Side-chain changes in a minibinder for a Rickettsia Rieske domain

The target was the Rieske domain of the ubiquinol-cytochrome c reductase iron-sulfur subunit from Rickettsia prowazekii: ARAVKMSELIDPERDEVRVKAGHDNWLVTIGICTHLGCVPLSHKGEYNGWFCPCHGSQYDSSGRVRKGPAPLNLAVPPYIFISDKKIR

The starting design was a 66-residue minibinder: QELTFTLEADDNNILRVTAEVDGKVVAIADSSDSSVEKTSDYKDVDKDGNSVAFFVDGKYYLLFQR

Here is the predicted structure of the unmutated complex.
Amino acid sequence: ARAVKMSELIDPERDEVRVKAGHDNWLVTIGICTHLGCVPLSHKGEYNGWFCPCHGSQYDSSGRVRKGPAPLNLAVPPYIFISDKKIR
Amino acid sequence: QELTFTLEADDNNILRVTAEVDGKVVAIADSSDSSVEKTSDYKDVDKDGNSVAFFVDGKYYLLFQR
């Protein structure tokens, strides 16, 4: 489900490098759509990720842009899990 | 300044996320309730129940359960 060919990605990145190994059911991103800076909506759109309401950009569950005018994936800040339930 | 998120989740659902800055609780989000406990220095949690957003130091951090 999360697999996609790199040639099909607008901004190619592997899903597994955007999440933390051992905690791949979570993701932290910066809420700035890469088109014009609107805040994307979680759990919307066609790819189980984000939907930007301003111009309809869509992102998958690792924040990779899959549709619309946004040119780049959502930013992933430098975070780590310090335990199973705590992020820093 | 250290930002910490503490997650209380049940079977892939976000139940409650607590944001702390330097050991002080600044916001609490509960995915089963749109109410949020905040300080004046921090804003807003998305009420969709499967994700939370915190506005910290001019940035929205989106925590997304996938």

The site centred on two target strands. Binder Y60, L62 and F64 made backbone hydrogen bonds with target G31, T29 and L27, while binder F5 and L7 paired with target I87 and K85. Several binder side chains surrounded target W26, and the binder's terminal R66 formed a salt bridge with target D15.

All structures and outcomes here were computed, not measured. Each trial changed the binder and was compared with the reference, the best design up to that point.

Trial 1. E2T/T4D/Q65L came out far ahead in the prediction and became the reference. Binder D4 kept threonine's contact with target K86 and added a salt bridge to target R88, plausibly suiting this basic patch. Binder T2 still touched that arginine, while L65 kept target W26 and exchanged a backbone hydrogen bond to target H43 for packing against N25. No single change could be credited.

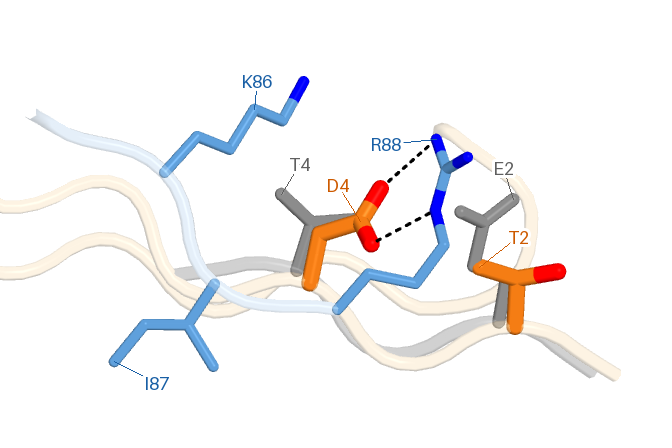
T4D and E2T near target K86, I87 and R88, with old side chains gray, new ones orange and target residues blue. In every panel, a dashed line is a polar contact in that particular model; the text goes by what most predictions agree on, which may be fewer bonds.

Trial 2. S51G probably fell behind in the prediction. Glycine removed the hydrogen bond to target S42, and binder L7 and A9 also lost contacts. Its flexibility may have loosened the strand.

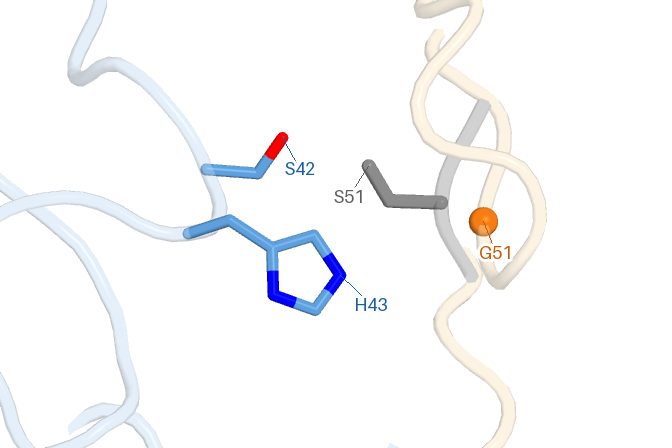
S51G beside target S42 and H43.

Trial 3. Y60Q/L65V likely came out behind as well. Binder Q60 preserved the contacts with target G31, but the shorter V65 lost target N25 while keeping W26. Reduced packing was one possible cause.

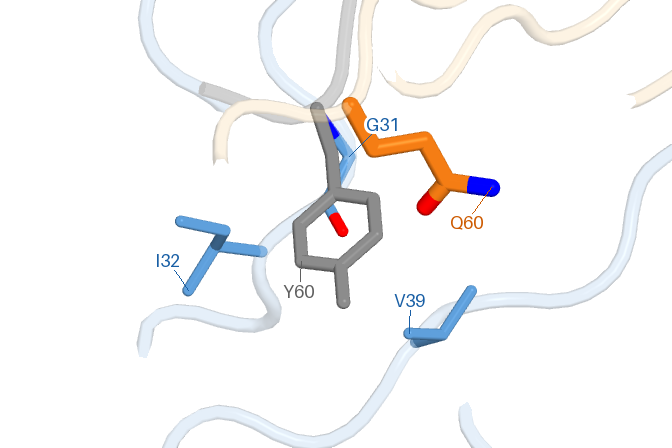
Y60Q near target G31, I32 and V39.

Trial 4. G49K/F64Q finished about level in the prediction and was not kept. Binder Q64 gave up the ring's packing against target L27, S42, H43 and S61 but hydrogen-bonded to target W50, perhaps an even trade. Binder position 49 had no lasting contact before or after.

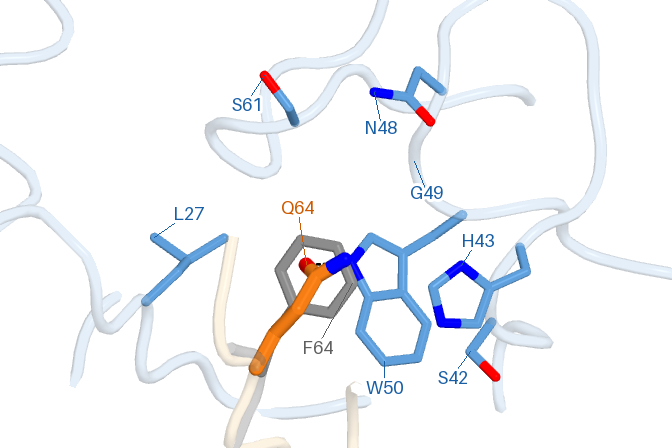
F64Q among target L27, S42, H43, W50 and S61.

Trial 5. D33S/F64Q edged slightly ahead in the prediction and became the reference. Binder Q64 again traded packing for a hydrogen bond to target W50, and added one to the backbone of target S61. Binder position 33 made no steady contact, so its part was unclear.

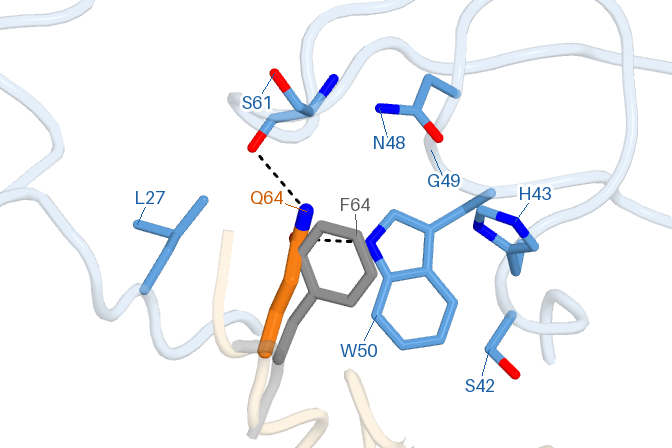
F64Q with target L27, W50 and S61.

Trial 6. The prediction put I14F/L62N/R66K behind. Binder F14 lost target W26, and binder N62 exchanged packing against target G31 for another hydrogen bond to T29. Binder K66 retained the salt bridge to target D15 but lacked arginine's bonds to the target backbone at D24 and S61. Any of these losses could have mattered.

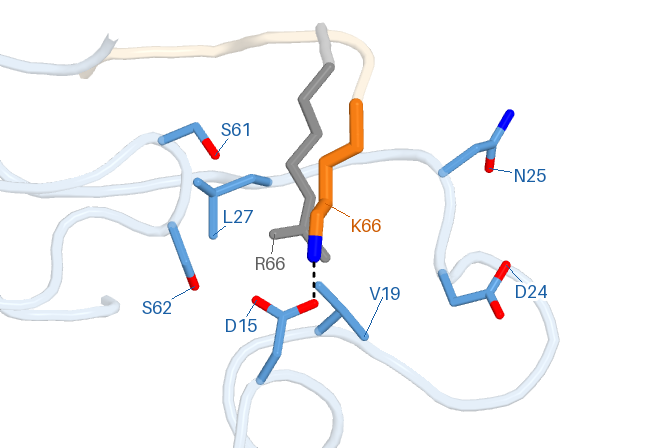
R66K near target D15, D24, N25 and S61.

Trial 7. D4T/Q64L came out behind in the prediction. Threonine lost the salt bridge to target R88, while leucine lay against target L27, W50 and S61 without glutamine's side-chain hydrogen bonds. The lost polar interactions offered a plausible explanation.

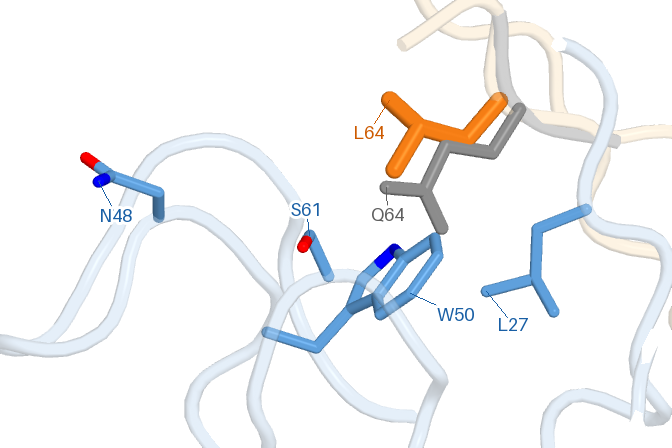
Q64L beside target L27, W50 and S61.

Trial 8. With T2W/D4F, the design fell behind in the prediction. Both rings touched target R88, and binder F4 also reached target I82, but the salt bridge disappeared. Extra bulk apparently could not replace complementary charge.

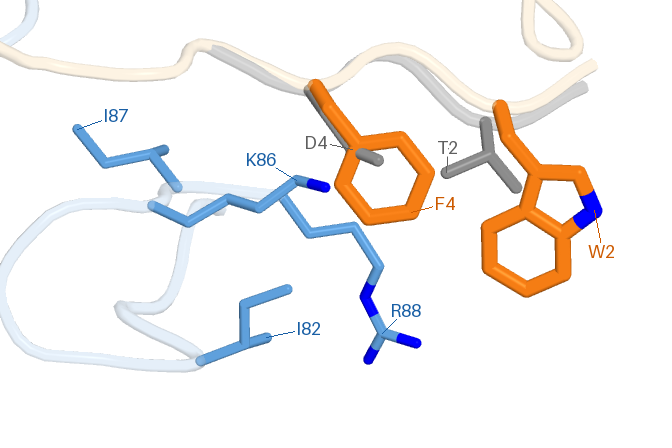
D4F and T2W near target I82, K86 and R88.

Trial 9. Q64F left the prediction about level, so glutamine stayed. The ring regained broad packing, including target L27, S42 and H43, in place of hydrogen bonds to target W50 and S61. This isolated reversal suggested that the two chemistries served similarly.

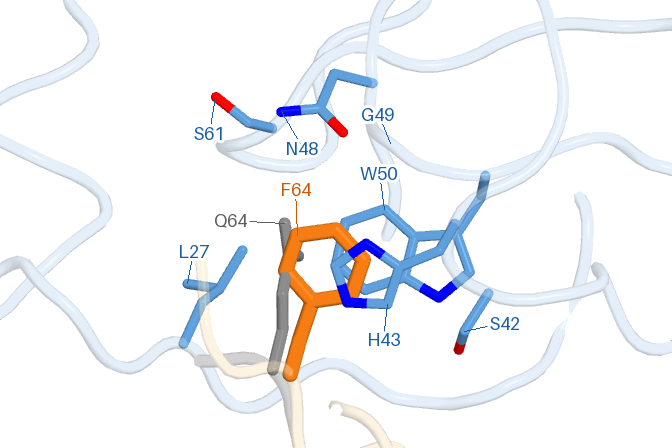
Q64F among target L27, S42, H43, W50 and S61.

Trial 10. N12D/S51G/A53F landed behind in the prediction. Binder G51 lost serine's contact with target W50, binder F53 gained target V39, and binder position 12 still had no steady partner. This echoed the earlier glycine result without isolating it.

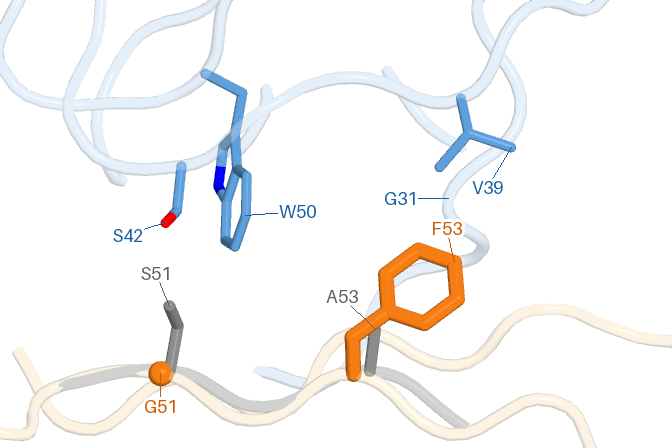
S51G and A53F near target V39, S42 and W50.

Trial 11. D4W/R66W came out far behind in the prediction. Binder W4 reached target I82, and binder W66 spread across target V19, W26 and L27, but the salt bridges to target R88 and D15 both vanished. These charged sites seemed poorly served by large neutral rings.

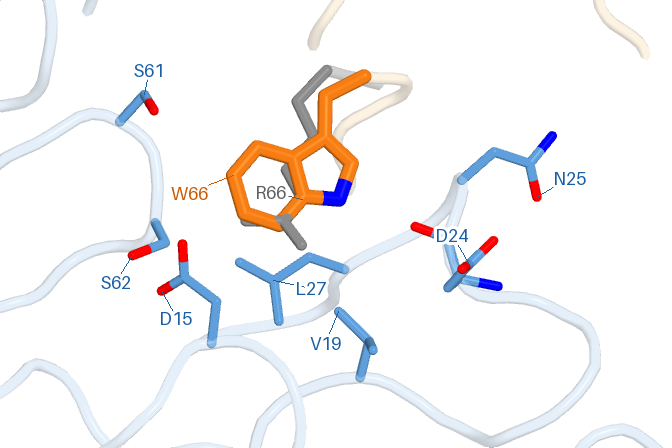
R66W near target D15, V19, N25 and L27.

Trial 12. L62E moved slightly ahead in the prediction and became the reference. Glutamate kept the backbone pairing with target T29, lost packing against target G31 and hydrogen-bonded to target W50, whose indole NH can donate to a carboxylate. Binder Q64 lost its bonds to target W50 and S61, perhaps limiting the gain.

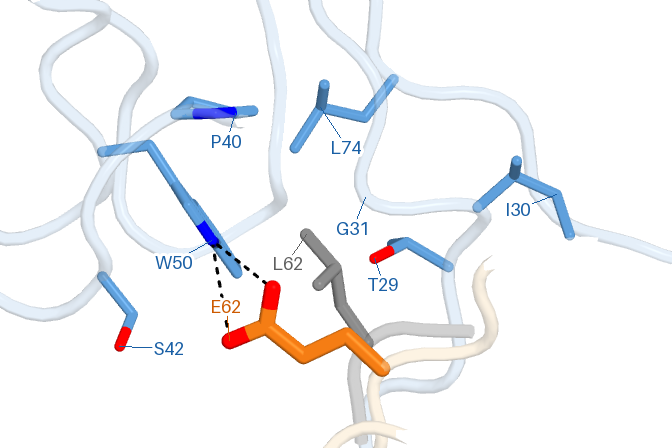
L62E beside target T29, G31 and W50.

Trial 13. I14P/V21I/E62L ended behind in the prediction. Binder P14 lost target W26, binder L62 could not hydrogen-bond to target W50, and binder I21 made no lasting contact. Proline, lacking a backbone NH, may also have disturbed its strand.

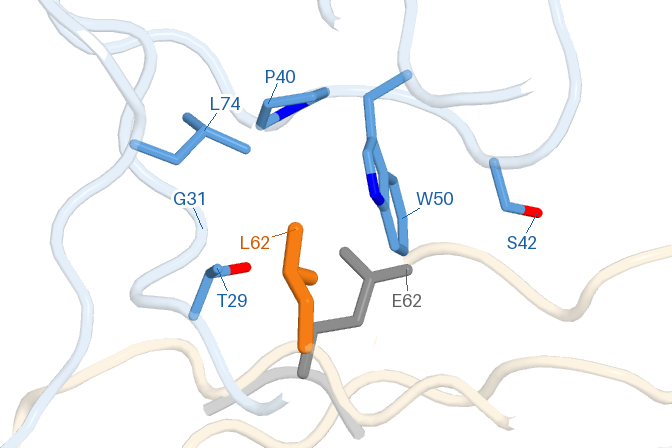
E62L near target G31, P40 and W50.

Trial 14. V17I came out behind in the prediction. Isoleucine reached target W26, where valine had no steady contact, and other contacts appeared at target S42 and H43. These gains did not explain the result.

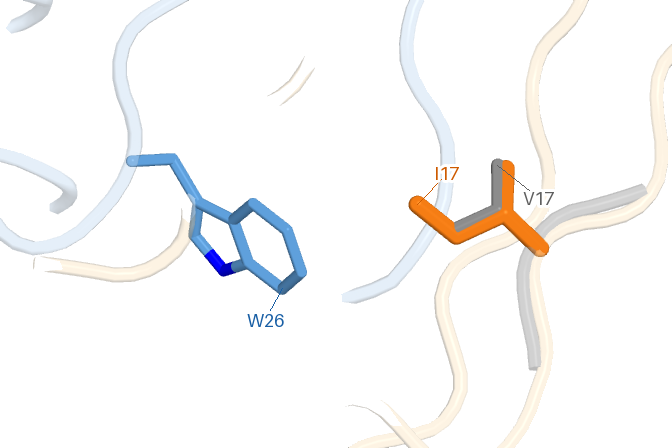
V17I beside target W26.

Trial 15. A53L/E62L/L63I was about level in the prediction and was not retained. Binder L62 lost the hydrogen bond to target W50, while binder I63 kept target V28 and added W26, possibly compensating. Binder L53 only grazed target G31 and V39.

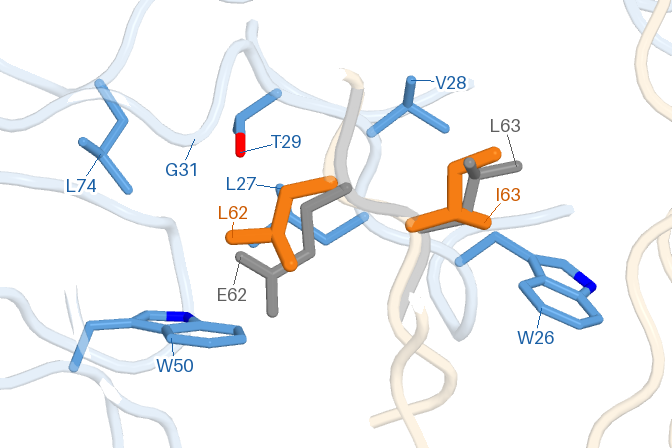
E62L and L63I near target W26, V28 and W50.

Trial 16. The prediction placed V25I/K43R/E62L behind. Binder positions 25 and 43 had no steady target partners, while leucine traded the hydrogen bond to target W50 for packing against G31. That fitted a modest preference for glutamate, though the other changes could have acted indirectly.

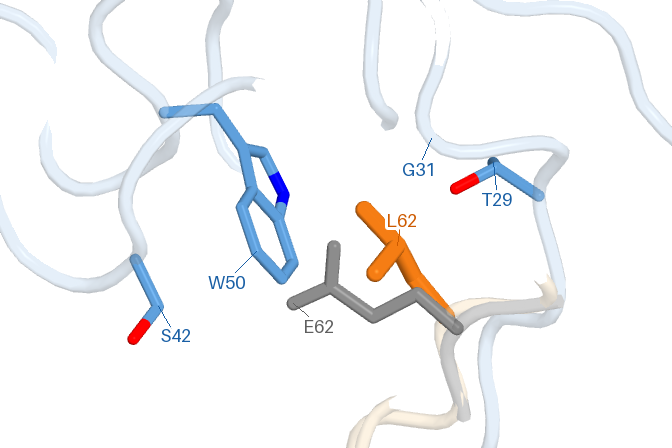
E62L with target T29, G31 and W50.

Trial 17. S51Y/Y60I/E62Y fell behind in the prediction. Binder Y51 settled against target S42 and W50, but binder I60 lost target I32. Binder Y62 hydrogen-bonded to the backbone of target P40 instead of to W50. The new contacts apparently did not repay the losses.

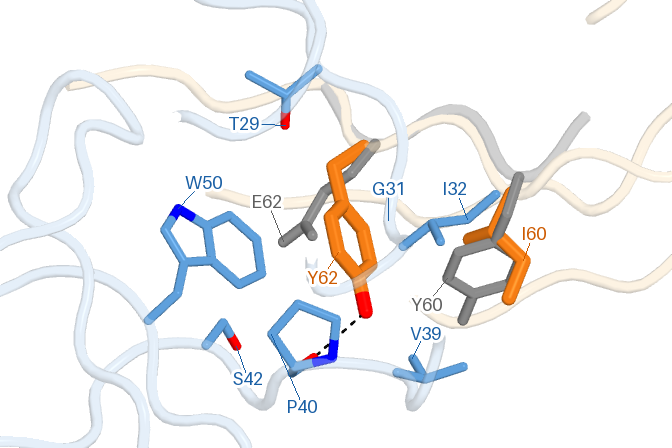
E62Y and Y60I near target I32, V39, P40 and W50.

Trial 18. Y60N/E62Q/L65Q finished far behind in the prediction. Binder N60 lost target I32 and V39, and binder Q65 lost target N25. Because binder Q62 still hydrogen-bonded to target W50, reduced packing seemed the likelier cause, though the missing charge could also have counted.

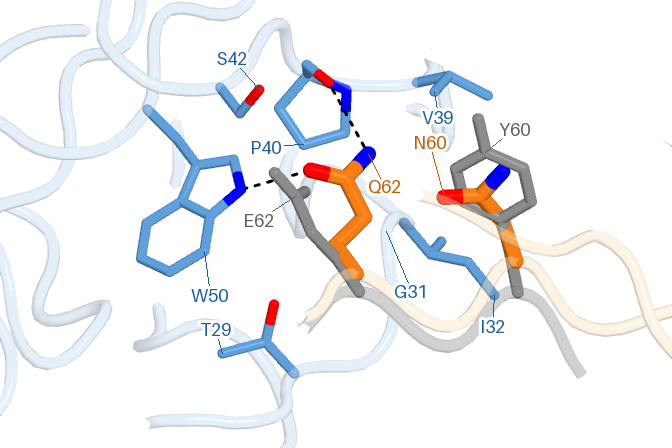
E62Q and Y60N near target I32, V39 and W50.

Trial 19. D4E came out behind in the prediction. The longer side chain still touched target R88, but its salt bridge moved to target K86. With charge unchanged, this suggested that the carboxylate's placement mattered.

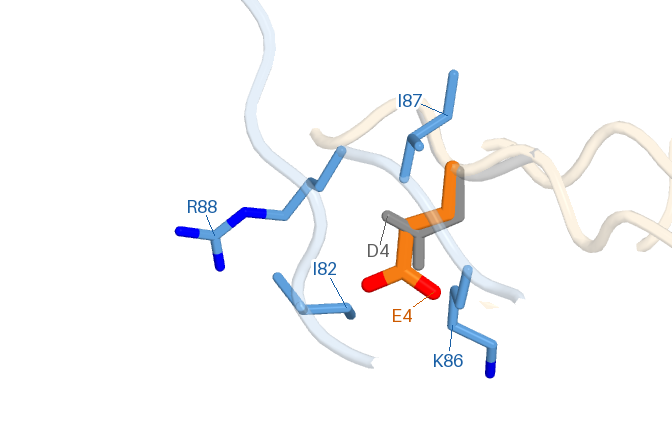
D4E beside target K86 and R88.

The best design came from trial 12 and carried E2T/T4D/D33S/L62E/F64Q/Q65L. It came out far ahead of the start in the prediction, with moderate confidence in its modelled interface: QTLDFTLEADDNNILRVTAEVDGKVVAIADSSSSSVEKTSDYKDVDKDGNSVAFFVDGKYYELQLR

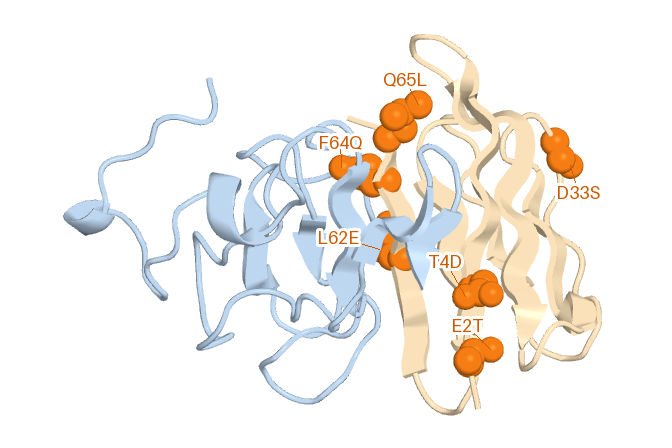
The final complex, with the target pale blue, the binder pale orange and side chains that differ from the start as orange spheres.

Against this target, the predictions favored a binder that paired with both strands and anchored itself with two salt bridges: a short aspartate at binder position 4 facing target R88, and arginine at 66 facing target D15. Hydrophobic binder L7, I14 and L65 covered target W26, while aromatic binder Y60 lay against target I32 and V39. Near target W50, glutamate was slightly preferred to leucine at binder position 62, and glutamine or phenylalanine served at 64.

The predictions disfavored lengthening binder D4 or V17, and probably glycine at 51. On the less direct evidence of combined changes, they also argued against replacing the salt bridges with aromatic rings, placing proline or phenylalanine at 14, or exchanging the packing at 60 and 65 for polar amides.